The binder covered a largely helical surface of the phage gp6-like head-tail connector protein from Sphingomonas, where leucine, phenylalanine and valine side chains lay among several arginines and beside a loop. Interfaces were judged from predicted structures, so every structure and binding outcome here was computed rather than measured.

Target sequence: MIGATVTIVAPAKEPIDLEAVKRFLRIDGSAQDDDVSLLIQAARSDLERITGQRLLDQVVRVQADSFDDLDHLPVGPVKSIKAVTYGAPGAPTAIDPANLYLTGLGLERGIAAVPGYRLPRTVAGPILVDLNVGYGSDPSAVPANLRLVLFVLIRSRFDDRPVDVEPLLVNDRIY

The starting design, a 65-residue minibinder with two helices: NDRDDPNYISLRDQLEFLREIYEIIIEDAAASGDDAAASRDLRSLRRAARRLRRLLREEIREREQ

The predicted pose of the binder on its target:
């Protein structure tokens, strides 16, 4: 079983430009910048929760009970394996990421051992996996269909009008 | 069905938002000169528009019954 994904190193930016959002909402000047920034944060949080994706480059941690649980990661897009540890109480063991590789394609990734490396069948204590995830460091790296959903979610909150964004998220959810 | 609520953001509203977002991408491309990124983004938004238009046509057909 895999536990909830935890952010270890947060991105420096939001995945959509403040000024682009203000143009979309037809807001002049800077008096509402804090309010618009909160709308961006809320929309990003909603979209990342809905999809299992992390839009901008960051480090996240997942916890697993066994290495077999890592055949399907609950988060993406995965760029690389940053660190893996597992532990007997008081003495956690690190696995060199060079002994592991990413399986799968696109958003549907897992972790396996390279040929010749053997993973323990059972472990004492949790397996902690740190992953580099995201599309890039700037809003322009985020797929445009996901940026569209951000604009729609922002407008929904700005207007206080509910919306169903599922039609815009075909093939964008990690299950 | 929440989609029958007149306060709901409709599929037609989403298509109009998409049109407005096209305009923002065009303005940003003109400012930056990054034509390849703009083309990639516009192709992605065209795919989203086709899906929304298909669903809107299905919604209209259902209402005619």
């Amino acid at each position: 079983m895999i536990g909830a994904t935890v952010t270890i190193v947060a991105p420096a930016k939001e995945p959509i430009d403040l000024e682009a959002v203000k143009r979309f909402l037809r807001i002049d000047g800077s008096a509402q910048d804090d309010d618009v920034s909160l709308l961006i944060q809320a929309a990003r949080s909603d979209l990342e929760r809905i999809t299992g994706q992390r839009l901008l480059d960051q480090v996240v941690r997942v916890q697993a009970d066994s290495f077999d649980d890592l055949d399907h990661l609950p988060v993406g897009p995965v760029k690389s394996i940053k660190a893996v540890t597992y532990g007997a109480p008081g003495a956690p063991t690190a696995i060199d990421p060079a002994n592991l590789y990413l399986t799968g394609l696109g958003l549907e990734r897992g972790i396996a051992a390279v040929p010749g490396y053997r993973l323990p069948r059972t472990v004492a204590g949790p397996i902690l996996v740190d992953l580099n995830v995201g599309y890039g460091s700037d809003p322009s790296a985020v797929p445009a269909n996901l940026r569209l959903v951000l604009f729609v979610l922002i407008r929904s909150r700005f207007d206080d009008r509910p919306v169903d964004v599922e039609p815009l998220l075909v093939n964008d959810r990690i299950y | 069905n929440d989609r029958d609520d007149p306060n709901y953001i409709s599929l037609r509203d989403q298509l109009e938002f998409l049109r407005e977002i096209y305009e923002i991408i065009i303005e940003d491309a003109a400012a930056s000169g990054d034509d390849a990124a703009a083309s990639r983004d516009l192709r992605s938004l065209r795919r989203a528009a086709r899906r929304l238009r298909r669903l809107l046509r299905e919604e209209i057909r259902e209402r005619e019954q």

Each variant was made from, and compared with, the best design so far, called the incumbent.

Asp13Ser+Ile21Val was a far poorer predicted binder than the starting design. On the binder's first helix, Asp13 had formed a salt bridge with target Arg161, while Ile21 had rested against target Phe24, Leu148 and Phe151. The variant could not be placed reliably. Losing the charge, shortening the hydrophobic side chain, or both may have been responsible.

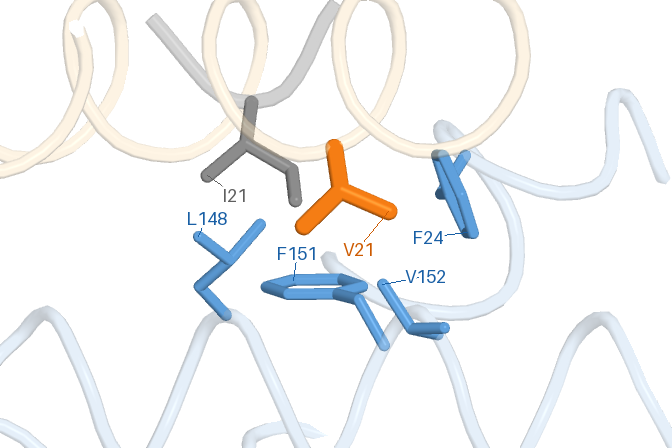
Ile21Val is laid onto the earlier pose, with the old side chain gray, the new one orange, and target Phe24, Leu148, Phe151 and Val152 blue. Here and below, any dashes link polar atoms that lie close in one sampled model; only those that persist from model to model count as bonds in the text.

Arg51Lys+Leu52Phe, on the second helix, made a poorer predicted binder. Lysine kept the hydrogen bond to the backbone of target Pro167 but leaned on target Leu168 instead of Val170, and phenylalanine met Leu168 as leucine had. Elsewhere, binder Gln14 lost its hydrogen bond to the backbone of target Asp164, a possible cost that belonged to neither edit alone on this evidence.

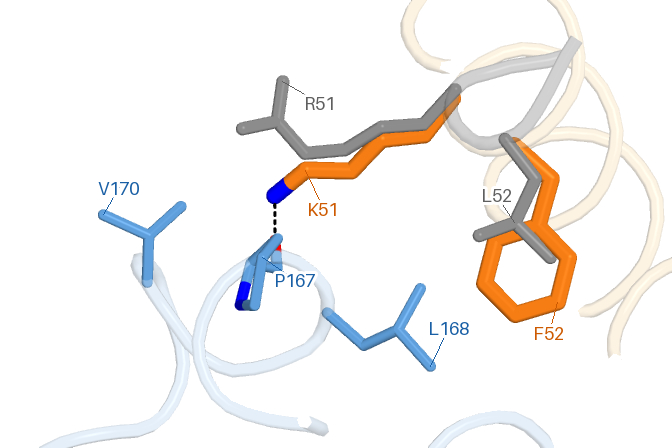
Arg51Lys+Leu52Phe is shown with target Pro167, Leu168 and Val170.

Glu20Asp+Ile21Tyr gave a better predicted binder and became the incumbent. On the first helix, Asp20 stayed against target Phe24 and added a salt bridge to target Arg26. Tyr21 gave up Phe24, kept target Leu148 and Phe151, and reached target Arg147 with both packing and a hydrogen bond. A ring tipped with a hydroxyl plausibly suited this hydrophobic patch and its charged rim, although either edit could have supplied the gain.

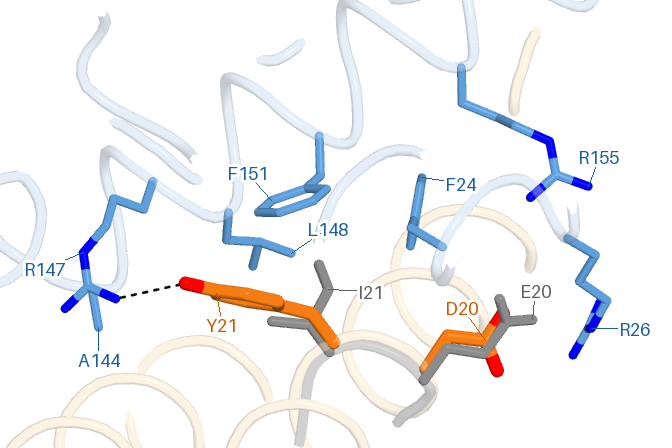
Glu20Asp+Ile21Tyr is shown with target Phe24, Arg26, Arg147, Leu148 and Phe151.

Adding Ile9Arg+Leu11Ile produced a better predicted binder, and both edits were carried forward. Early in the first helix, Ile9 had touched target Ser156, Arg161 and Val163 and shared a backbone hydrogen bond with target Pro162, while Leu11 had touched target Pro167. Neither replacement held a lasting contact, and the binder shifted. Its Asn7 and Tyr8 lost hydrogen bonds to the target loop, its Ser10 gained one to the backbone of target Asp164, and its Glu16 paired with target Arg155. The benefit may therefore have come from the new seating.

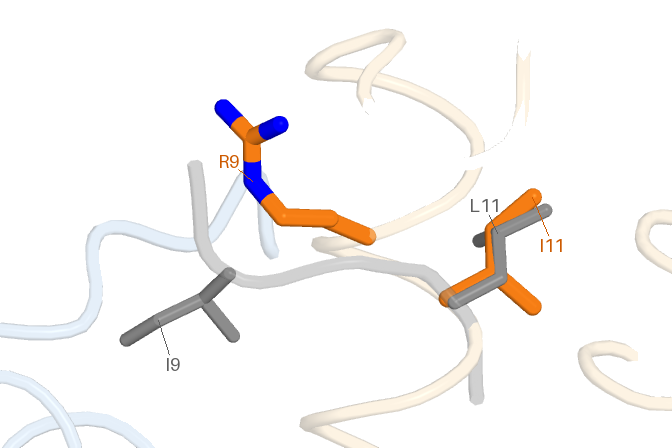
Ile9Arg+Leu11Ile is shown with the old binder laid onto the new pose and no target residue near enough to draw.

With Phe17Asp+Asp41Lys, the design became a poorer predicted binder. Phe17, on the first helix, had lain across target Val152, Arg155, Ser156 and Arg161. Aspartate touched target Phe24 and Val152 and formed a salt bridge with Arg155, but the pose moved and binder Glu16 lost its bridges to both arginines. On the second helix, Lys41 traded a salt bridge with target Arg147 for contact with target Ala144. Both removing the ring and reversing a charge near an arginine were plausible costs.

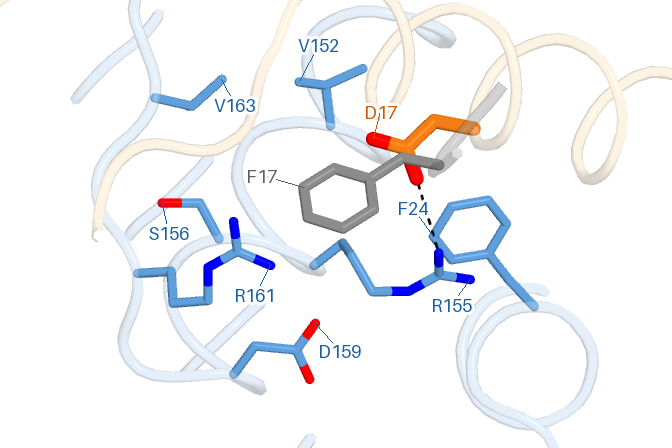
Phe17Asp is shown with target Phe24, Val152, Arg155, Ser156 and Arg161.

Gln14His+Leu45Met was a much poorer predicted binder, with no dependable pose. Binder Gln14 had fitted against target Val152 and Val163 while hydrogen bonding to the Asp164 backbone, and binder Leu45 had covered target Leu148. A rigid histidine may have missed the amide's geometry, or flexible methionine may have fitted less snugly than leucine.

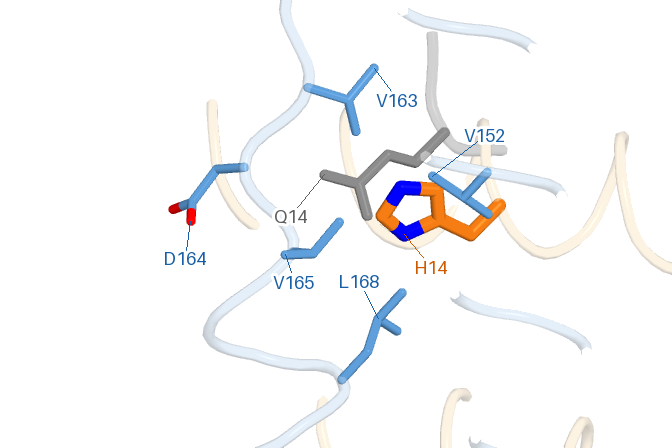
Gln14His is shown with target Val152, Val163 and Asp164.

Glu27Val+Leu55Gly also yielded a far poorer predicted binder, whose position on the target was uncertain. The edits removed an acid that had paired with target Arg23 and a leucine that had rested on target Pro167. Valine and especially glycine favor helices less than the residues they replaced, so the binder's own fold may have suffered too.

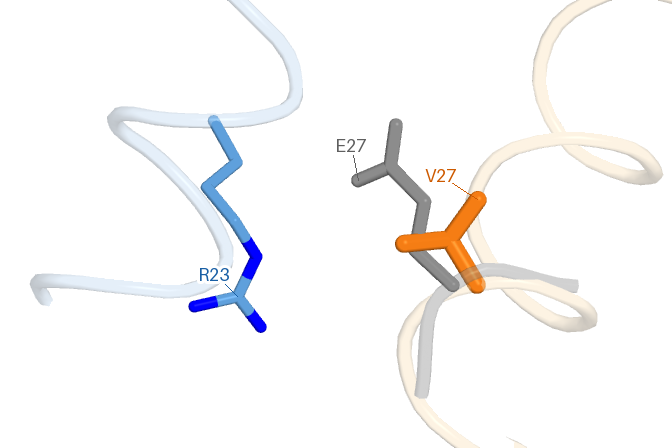
Glu27Val is shown with target Arg23.

Phe17Trp+Ala37Gln was about as good a predicted binder as the incumbent, which stayed in place. Tryptophan kept phenylalanine's partners and added target Val163, but binder Glu16 lost its salt bridges to target Arg155 and Arg161, perhaps offsetting the gain. On the second helix, Gln37 only grazed target Ser140 and Arg147, where alanine had made no regular contact.

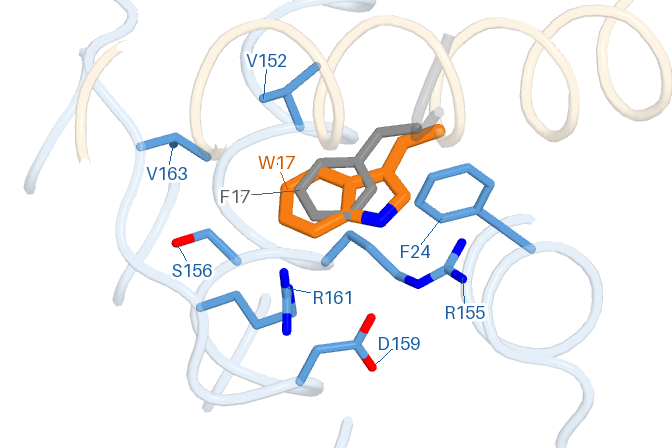
Phe17Trp is shown with target Val152, Arg155, Ser156, Arg161 and Val163.

Phe17Trp+Glu64Leu likewise made a comparable predicted binder. Position 64, at the end of the second helix, engaged the target in neither form. Tryptophan again reached target Val163 as binder Glu16 lost its bridges, supporting the idea of a roughly even exchange.

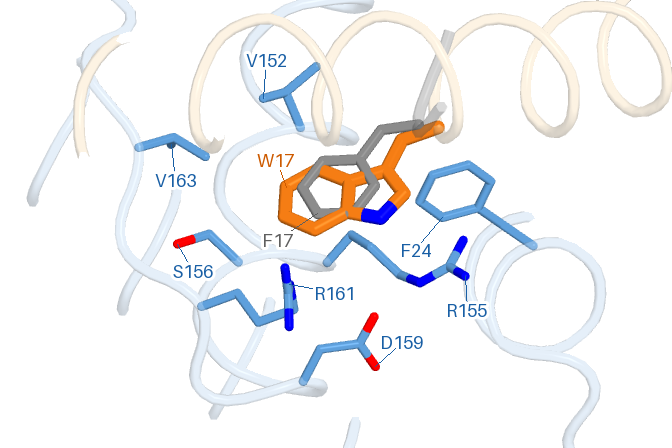
Phe17Trp appears among target Phe24, Val152, Arg155, Arg161 and Val163.

Ile24Met+Arg51Met left predicted binding essentially unchanged. On the first helix, Met24 kept target Phe24 and exchanged target Arg23 for Phe151, while binder Glu27 lost its bridge to Arg23. Met51 merely brushed target Pro167, whose backbone arginine had hydrogen bonded. These polar contacts seemed dispensable, unless the new packing compensated for them.

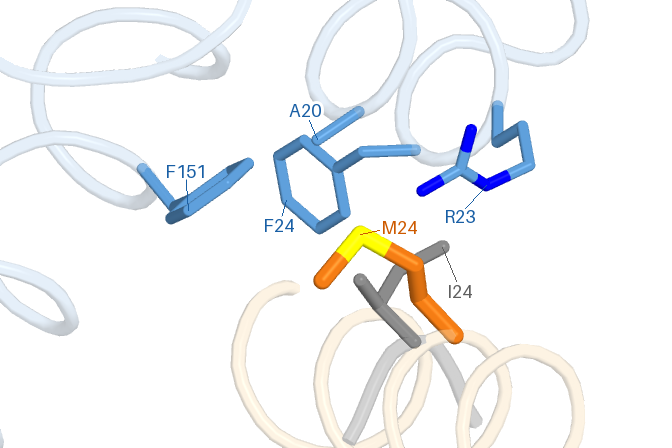
Ile24Met is shown with target Ala20, Arg23, Phe24 and Phe151.

Combining Phe17Trp+Arg51Met gave neither a clearly better nor a clearly poorer predicted binder. Contact with target Val163 was gained, while the hydrogen bond to target Pro167 and the bridges from binder Glu16 disappeared. This again suggested that the interface did not depend on arginine at binder position 51.

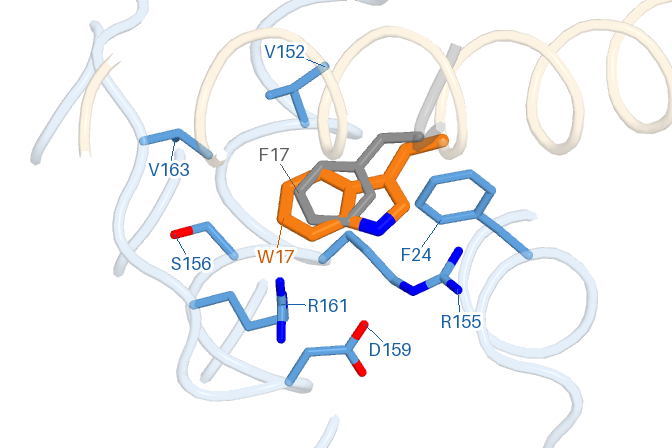
Phe17Trp is drawn beside target Val152, Arg155, Arg161 and Val163.

Phe17Trp+Leu18Thr came out about level with the incumbent as a predicted binder and was not kept. Tryptophan made the same exchange as before, and the smaller, more polar Thr18 still met target Leu148, as leucine had. Binder Tyr21 regained a hydrogen bond to target Arg147, which may have balanced the reduced hydrophobic surface.

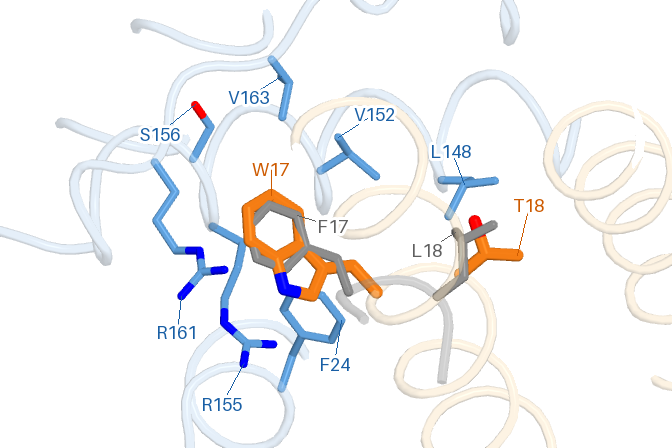
Phe17Trp+Leu18Thr is shown with target Leu148, Val152, Arg155, Arg161 and Val163.

Gln14Arg+Tyr21Val proved a far poorer predicted binder and had no trustworthy placement. Gln14 had linked the binder to the backbone of target Asp164, and Tyr21 had covered target Leu148 and Phe151. Arginine may have been too long and charged for the space beside target Val152 and Val163, or valine too short to replace the ring.

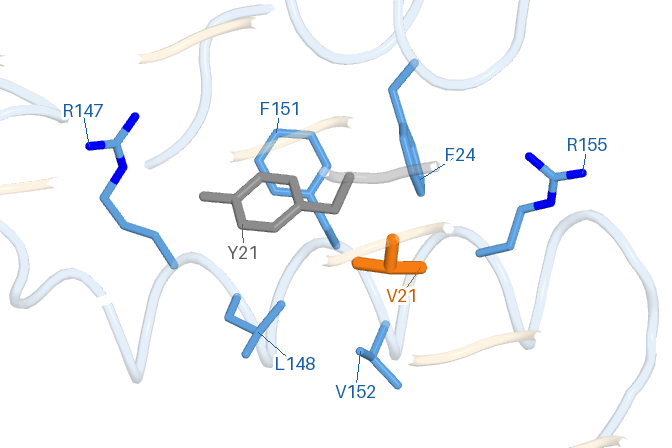
Tyr21Val is shown with target Phe24, Arg147, Leu148 and Phe151.

Asp13Ser+Leu52Phe resulted in a much poorer predicted binder that could not be seated with confidence. Serine could not reproduce aspartate's salt bridge with target Arg161, and phenylalanine added bulk where leucine had met target Leu168. Each edit had appeared in an earlier losing variant, but neither had been tested alone.

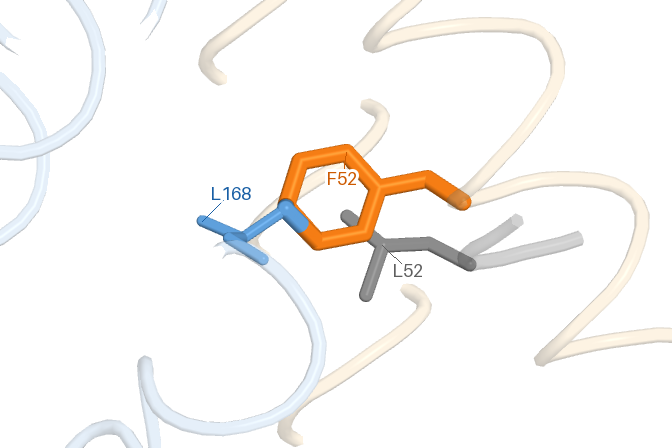
Leu52Phe is shown with target Leu168.

Tyr21Val+Asp28Glu was a far poorer predicted binder, again without a reliable pose. Glutamate preserved the charge with which Asp28, on the first helix, had paired with target Arg23, whereas valine removed the ring lying on target Leu148 and Phe151. Valine was thus the likelier cause, though the longer acid could have contributed.

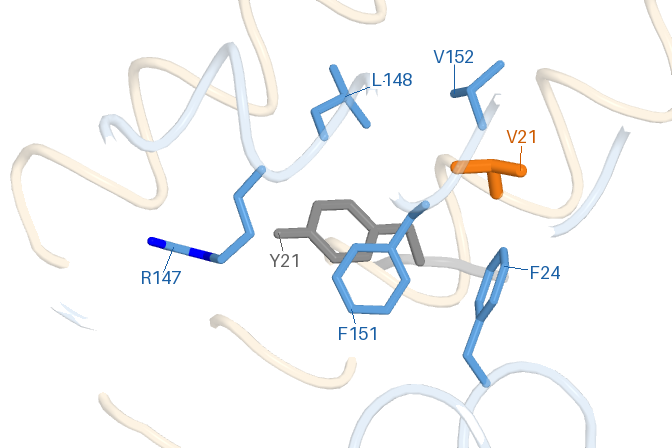
Tyr21Val appears beside target Phe24, Leu148, Phe151 and Val152.

Ser44Asn+Ala48Tyr, on the second helix, made a much poorer predicted binder. Asn44 stayed against target Ala144 but lacked serine's hydrogen bond to the backbone of target Asn145. Ala48 had sat on target Leu148, while tyrosine reached target Val149 and Leu168 instead. The larger side chains may have kept this helix from settling closely.

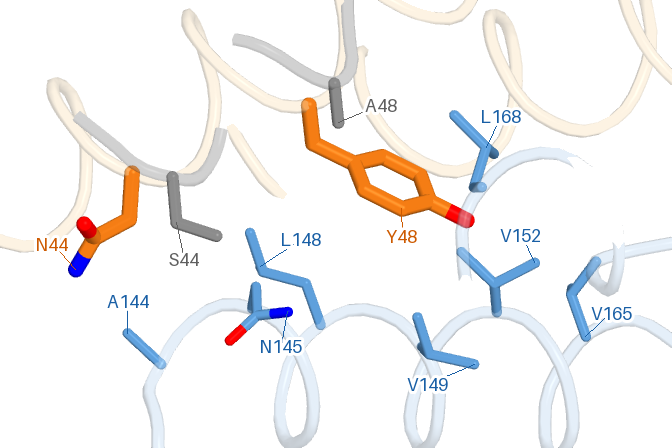
Ser44Asn+Ala48Tyr is shown with target Ala144, Asn145, Leu148, Val149 and Leu168.

The best design overall carried Ile9Arg+Leu11Ile+Glu20Asp+Ile21Tyr. It was a far better predicted binder than the start, with a confidently modelled interface.

Final sequence: NDRDDPNYRSIRDQLEFLRDYYEIIIEDAAASGDDAAASRDLRSLRRAARRLRRLLREEIREREQ

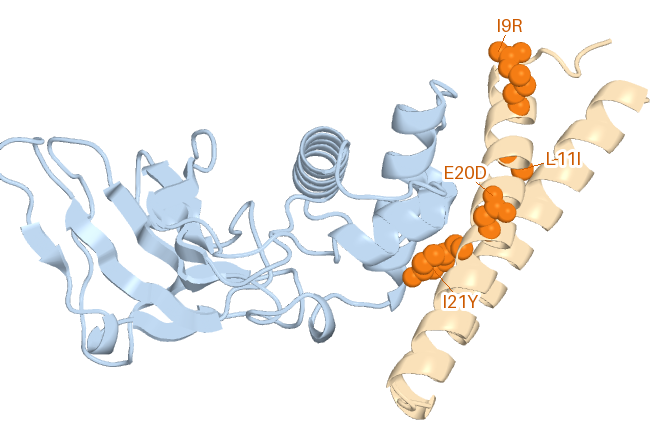
The final complex is shown with the target pale blue, the binder pale orange, and side chains that differ from the start as orange spheres.

The predictions favored a hydrophobic center bordered by acids, although paired edits left each position's role an inference. In the center, the binder offered an aromatic ring at 17 against target Val152 and Arg155, Tyr21 over target Leu148 and Phe151, and leucines at 45, 52 and 55. Around it, acids at binder positions 13, 16, 20, 27, 28 and 41 met target Arg23, Arg147, Arg155 and Arg161, while binder Ser10, Gln14 and Ser44 hydrogen bonded to the target backbone. Binder Arg9 and Ile11 were favored together despite lacking steady contacts, and Trp17, Thr18, Met24 and Met51 were tolerated. The predictions disfavored variants that put valine at 21 or phenylalanine at 52, replaced Gln14, removed the acid at 13, 27 or 41, stripped the hydrophobic side chain from 17 or 55, or enlarged the small residues at 44 and 48.